Interviewer: What surface does this 63-residue minibinder have to cover?

Designer: A patch of beta strands and connecting loops on an SMP-30/gluconolactonase/LRE family protein from Mycobacterium. Every structure and binding outcome here is computed rather than measured.

Interviewer: The target sequence is: MFINGLAFTGEGPVGRSLLVTATLSSGLLAYAVAAPGAPSWAQARLVHTFDNGWPDGMLISPSGQAWVALTGADRIDVIDPGGECSAVLDLPAGSFPTNVCIGGAGLDELYVTAAGSQSLLRVRFDPSDPSDPSLL

The binder starts as: SPIIEEPPLKGKNFELEAAAVLVIIKIVNGLLTDEEIKEAVKYFKENGIDLKELYEEYKDFIQ

This is the structural model for those sequences.
């Protein structure tokens, strides 16, 4: 298993999980965390299996969704806490996204590192367009 | 449809520069603690990247 992305869900030491992207097995895994620095490594829960692409970097949005870069699929998949993909952000063909982070003055923009185009993508969403995914 | 802007990354080592630029974005937005910033500055300096110089290069694209 090739571990690539890491993120904690929730706030504080109680009720947190560690989410991990397993690039070679195309999975998003969750490990329960009883205390800071003490995940239960023996009991991974498979949150999501991606149908293609290589899950790489990820972030957890303020609303608790995992936004996962799929390098080989030129897109970001948005995975709900229950493990369902609720939205897809298509990126330019050949971009090969590797990682993501939240930015912008309102923390409402997505920055994507794109290895294929060797560029930084800055993604802004239209809040009046219900078909756009939302970081909230 | 989302608006996507694509400023180029200018360094020769894409993976290292990409990681550094994302760290700078987190710093600018107040998403890292002082300790995390100190560790990041040290790490990138040891790997040939001065985060202050990189910020000056990219600030127009990340603000």

With that as the baseline, what does L22->Q/F61->D do?

Designer: This candidate is predicted to bind more weakly. Hydrophobic residues in the binder's first and third helices become polar, which may cost packing. Neither design can be placed reliably on the target, so no particular contact explains it.

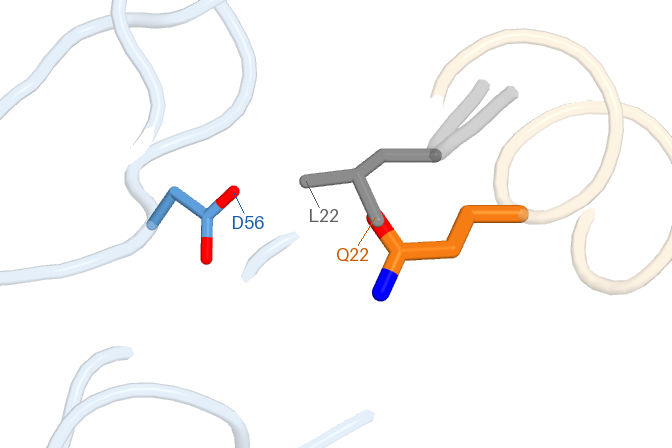
L22->Q near target D56, with the old binder laid onto the new pose, the old side chain gray, the new one orange and target residues blue. Throughout, dashed lines are the polar contacts of just the one model drawn; the description keeps to bonds found in a majority of the models.

Interviewer: What about I25->F/N29->L?

Designer: Predicted binding is weaker again. The first helix gains an aromatic ring and trades an amide for leucine, but the added hydrophobic surface brings no settled position on the target.

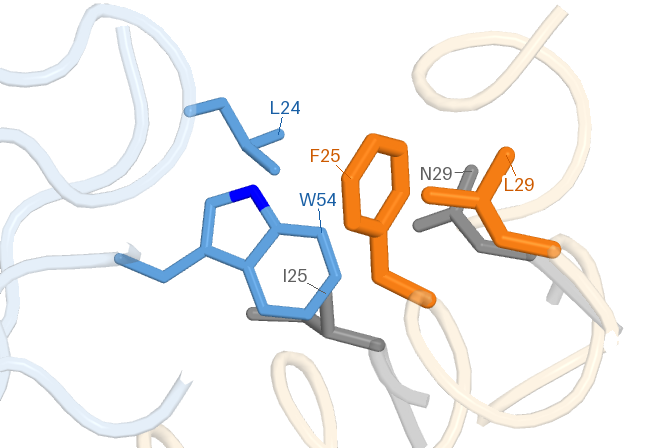
I25->F/N29->L with target L24 and W54, the old binder laid onto the new pose.

Interviewer: And I3->T/E5->D?

Designer: It is predicted to bind about as tightly as the start, which remains the baseline. In the binder's strand, threonine keeps isoleucine's branched shape and aspartate keeps glutamate's charge. The placement stays uncertain.

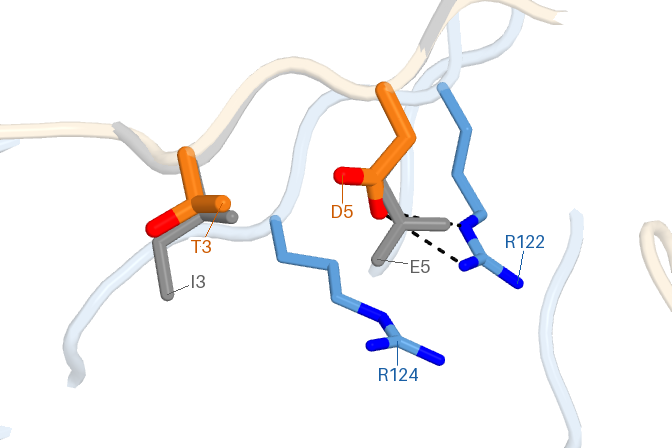
I3->T/E5->D with target R122 and R124.

Interviewer: How does I3->M/V21->Q fare?

Designer: The pair is expected to bind more weakly. The strand loses a beta-branched residue, a type that favors extended backbone, and the first helix becomes more polar. Without a dependable complex, the cause is open.

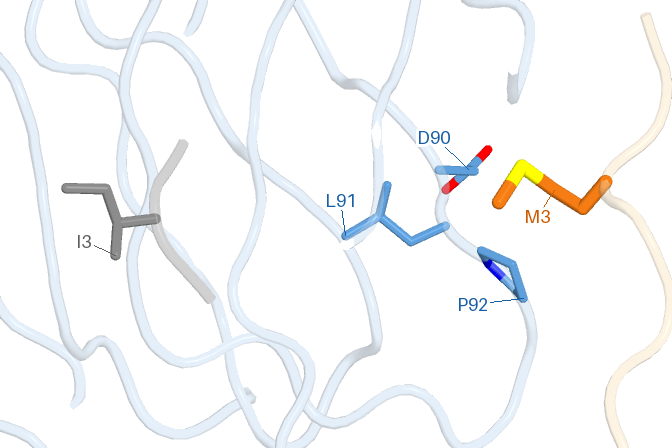
I3->M with target D90, L91 and P92, the old binder laid onto the new pose.

Interviewer: And I3->V/L22->Q?

Designer: This too is predicted to bind more weakly. Valine shortens the strand side chain, and glutamine puts an amide on the first helix. Both candidates carrying Q22 fall behind, hinting that the position prefers a hydrophobic residue, but neither isolates it or yields trustworthy contacts.

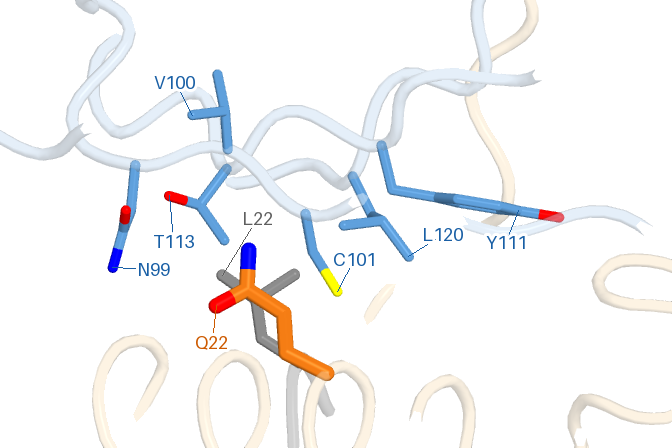
L22->Q with target N99, C101, Y111 and T113.

Interviewer: What happens with P8->K/L9->F?

Designer: It is predicted to bind more tightly and becomes the baseline. The binder now has a defined position. Its K8, at the end of the strand, hydrogen-bonds to the backbone of target S117. In the following loop, F9 makes a backbone-to-backbone hydrogen bond with target Q118 and rests against Q118, S119 and L120. Removing proline may free the strand to align while the ring supplies a broad packing surface, though their contributions can't be separated.

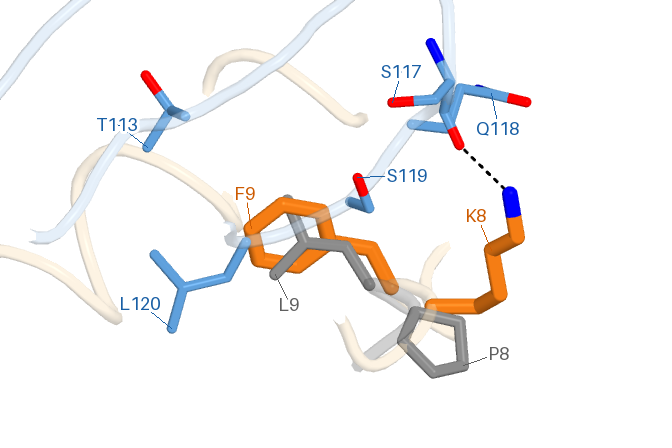
P8->K/L9->F with target S117, Q118, S119 and L120.

Interviewer: From there, what does E6->M/A18->I/I25->F do?

Designer: Predicted binding is far weaker, and the placement becomes unreliable. In the baseline, binder E6 hydrogen-bonds to target S119, A18 sits against target T113, and I25 meets target C101 and Y111. Methionine gives up the carboxylate, and the two larger helix residues may crowd a close fit.

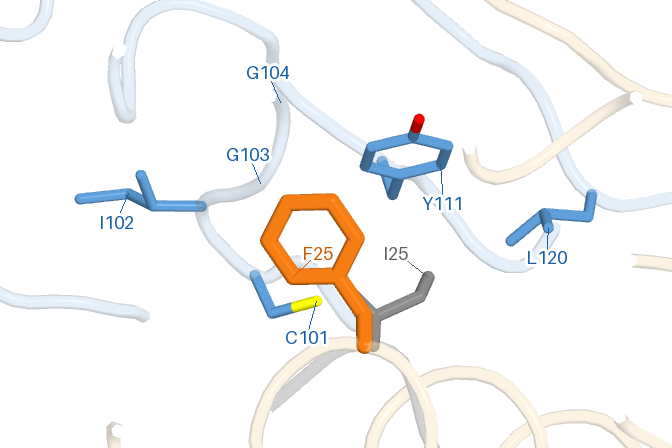
I25->F laid onto the earlier pose, with target C101, G103 and Y111.

Interviewer: How about N29->T/F61->Y?

Designer: That candidate is expected to bind more weakly, with no clear docking position. Binder N29 lies against target G103 and L107 in the baseline, while F61 nestles among target Y111, L120 and R122. Tyrosine's hydroxyl may fit poorly there, or branched threonine may suit the first helix less well.

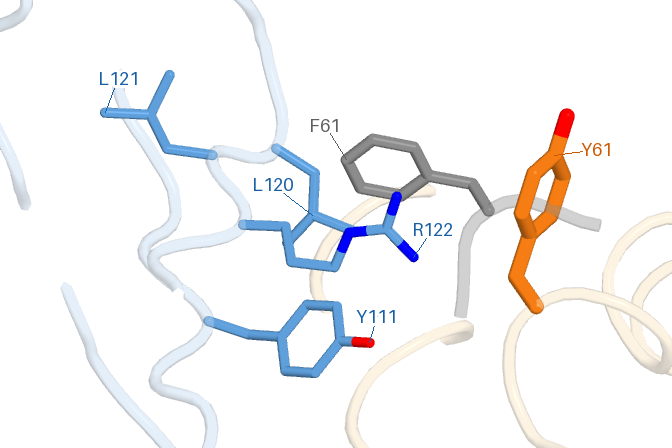
F61->Y laid onto the earlier pose, with target Y111, L120, L121 and R122.

Interviewer: And I4->A/I62->V?

Designer: The prediction is much weaker binding. Baseline I4 reaches from the binder's strand to a hydrophobic patch of target P92, L121 and V123, and binder I62 touches target Y111. Both mutations remove carbon from those contacts, which plausibly explains why the complex is no longer well defined.

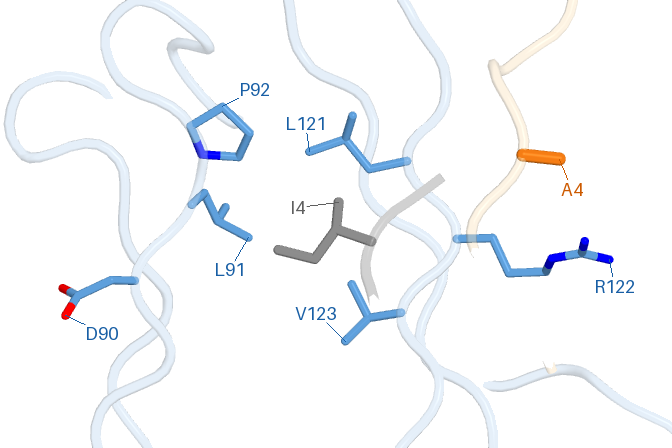
I4->A laid onto the earlier pose, with target P92, L121 and V123.

Interviewer: What comes of S1->R/F9->Q?

Designer: It is predicted to bind more weakly, and its position is uncertain. Binder S1 bonds to target D129 through its backbone, which arginine could in principle also do. Glutamine at binder position 9 removes the ring lying across target Q118 to L120. That is a plausible cost, but arginine's bulk and charge could also matter.

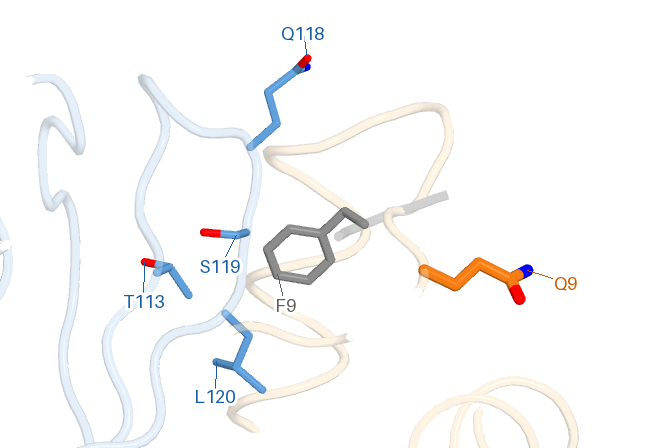
F9->Q laid onto the earlier pose, with target Q118, S119 and L120.

Interviewer: And F9->L/L22->W?

Designer: Binding is predicted to be far weaker, with no reliable arrangement. Binder position 9 returns to leucine and gives up its aromatic surface. Binder L22 fits against target N99, C101 and T113 in the baseline, where a rigid double ring may be too large.

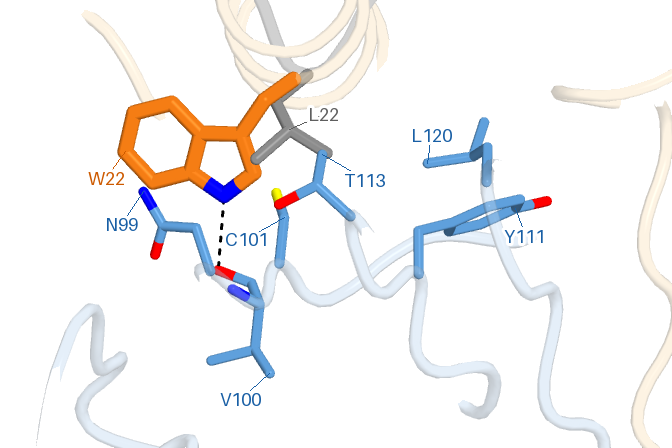
L22->W with target N99, C101 and T113.

Interviewer: What about S1->D/K8->N/I25->L?

Designer: This candidate is expected to bind much more weakly and can't be placed with confidence. Aspartate brings negative charge near target D129, asparagine may be too short to reach the backbone of target S117, and leucine changes the shape offered to target C101 and Y111. Any of these could contribute.

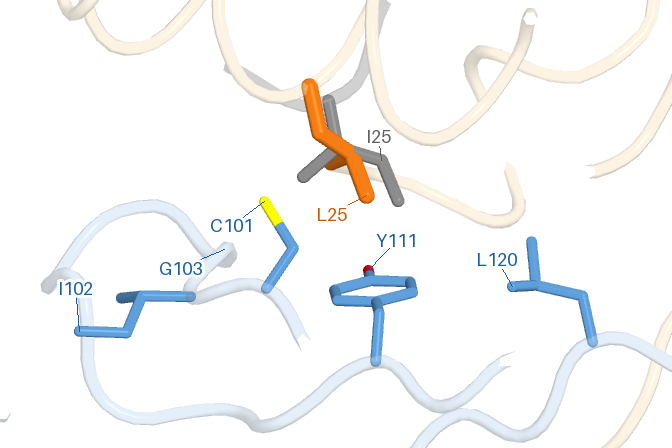
I25->L with target C101, G103 and Y111.

Interviewer: How does K8->Y/F14->H/V21->K do?

Designer: Far weaker binding is predicted. In the baseline's first helix, F14 covers target T113, A114, A115 and Q118, and V21 touches target L120. Histidine is more polar, lysine would put a charge beside that leucine, and tyrosine replaces the side chain bonding to target S117. The new complex is too uncertain to say which matters most.

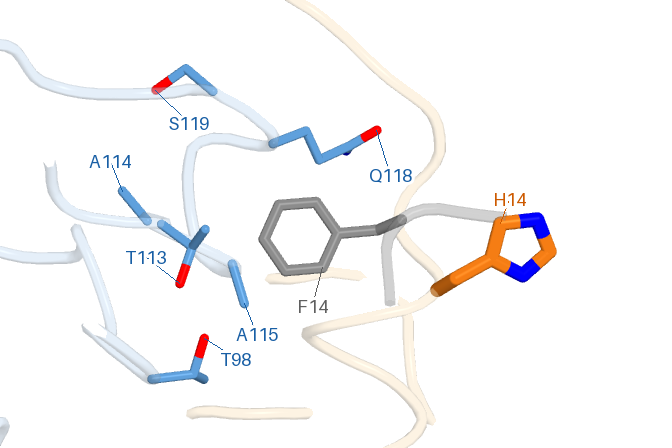
F14->H with target T113, A114, A115 and Q118.

Interviewer: And I3->T/P7->M/Y58->F?

Designer: It is predicted to bind far more tightly, and all three mutations enter the baseline. Binder P7 rests on target L120, whereas M7 forms a backbone-to-backbone hydrogen bond with it. Proline has no amide hydrogen, so replacing it plausibly completes the pairing between binder and target strands. In the third helix, Y58 has no consistent target contact, but F58 also meets target L120, perhaps because a ring without a hydroxyl is easier to bury. Binder T3 keeps the backbone bond that I3 makes with target R124, and the unchanged E6 gains a hydrogen bond to target S117. No one mutation can take the credit.

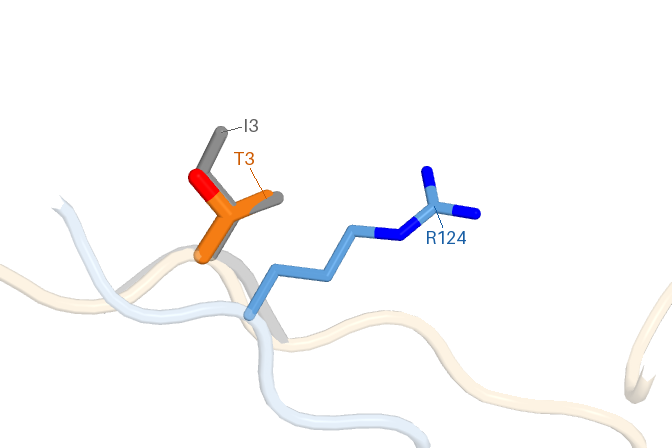
I3->T with target R124.

Interviewer: What does E5->Y/F14->I do to that baseline?

Designer: Predicted binding is about the same, so neither is kept. Binder Y5 retains the backbone bond to target R122 and trades the salt bridge for packing against R122 and R124. Binder I14 touches only target Q118, giving up T113 through A115. Elsewhere, binder I4 leaves target P92, V21 leaves target L120, and F61 loses its backbone bond to target Y111. The tyrosine's packing may offset those losses.

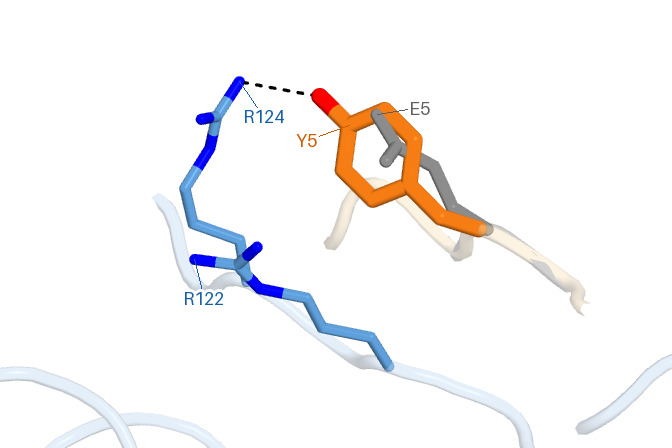
E5->Y with target R122 and R124.

Interviewer: And P2->V/T3->I/E5->D?

Designer: It is expected to bind about as tightly, and the baseline stands. Binder V2 still meets target L89 and F125, exchanging D132 for V123. Binder I3 and D5 preserve the backbone bonds to target R124 and R122, and D5 keeps the salt bridge. Backbone pairing can accommodate different side chains, which may explain the tolerance. This also suggests T3 is not the main source of the earlier gain.

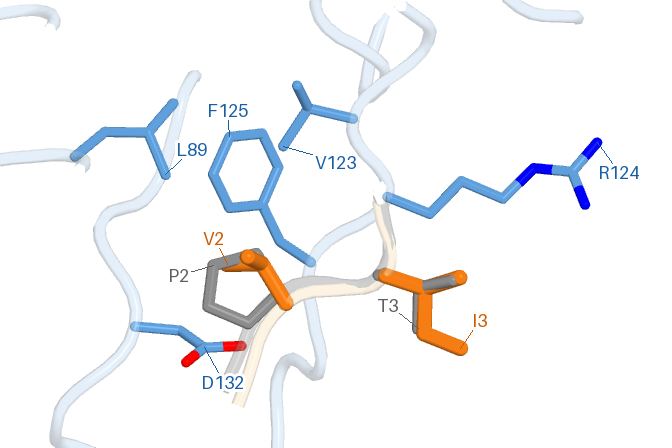
P2->V/T3->I with target L89, V123, R124, F125 and D132.

Interviewer: What about P2->V/L22->M?

Designer: Predicted binding is essentially unchanged, so the pair isn't carried forward. Binder V2 makes the same exchange as before. Binder M22 keeps leucine's contacts with target N99, C101 and T113 and adds V100 and V112. A flexible hydrophobic chain seems to fit here, although touching more residues brings no evident advantage.

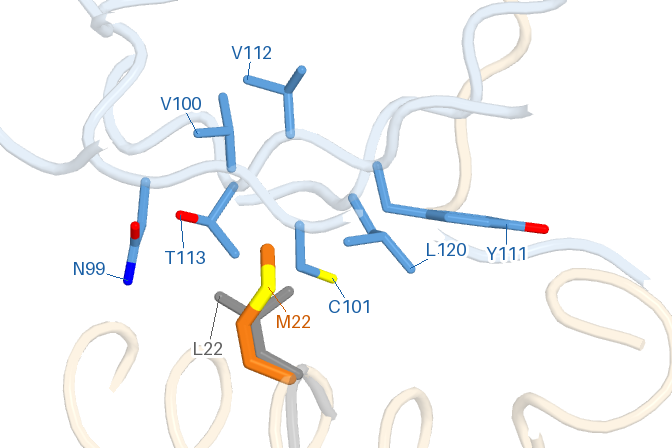
L22->M with target N99, V100, C101, V112 and T113.

Interviewer: Which design comes out best overall?

Designer: The one carrying I3->T/P7->M/P8->K/L9->F/Y58->F, which has a confidently modelled interface and is predicted to bind far more tightly than the start. Its sequence is: SPTIEEMKFKGKNFELEAAAVLVIIKIVNGLLTDEEIKEAVKYFKENGIDLKELYEEFKDFIQ

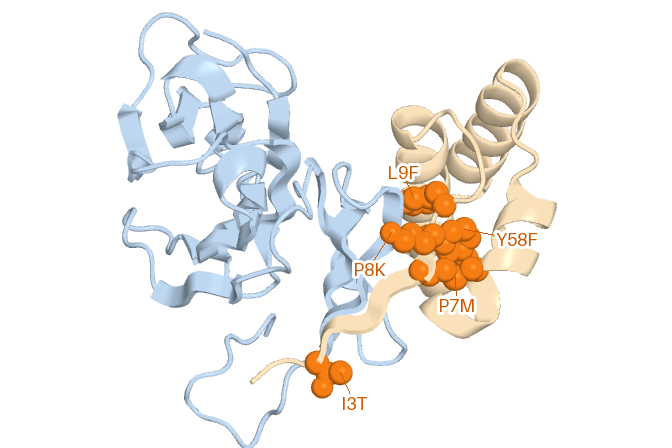
The whole final complex, with the target pale blue, the binder pale orange and side chains that differ from the start as orange spheres.

Interviewer: So what does this target want from a binder?

Designer: The predictions favor a strand that pairs with target Q118, L120, R122 and R124 through the backbone of binder positions 9, 7, 5 and 3, without proline at 7 or 8. Along it, they favor a sizeable hydrophobic residue at 4, hydrogen-bonding side chains at 6 and 8 near target S117 and S119, and phenylalanine at 9. Binder positions 2, 3 and 5 tolerate some variety.

From the helices, they favor closely fitting nonpolar side chains over target C101, Y111, T113 and L120: alanine at binder position 18, valine at 21, leucine or methionine at 22, isoleucine at 25 and 62, and phenylalanine at 58 and 61. Position 14 accepts phenylalanine or, alongside Y5, isoleucine. They argue against large replacements at 18, 22 or 25, trimming at 4 and 62, and added polarity at 9, 14, 21, 22 or 61. Because every candidate combines mutations, each single-position preference remains an inference.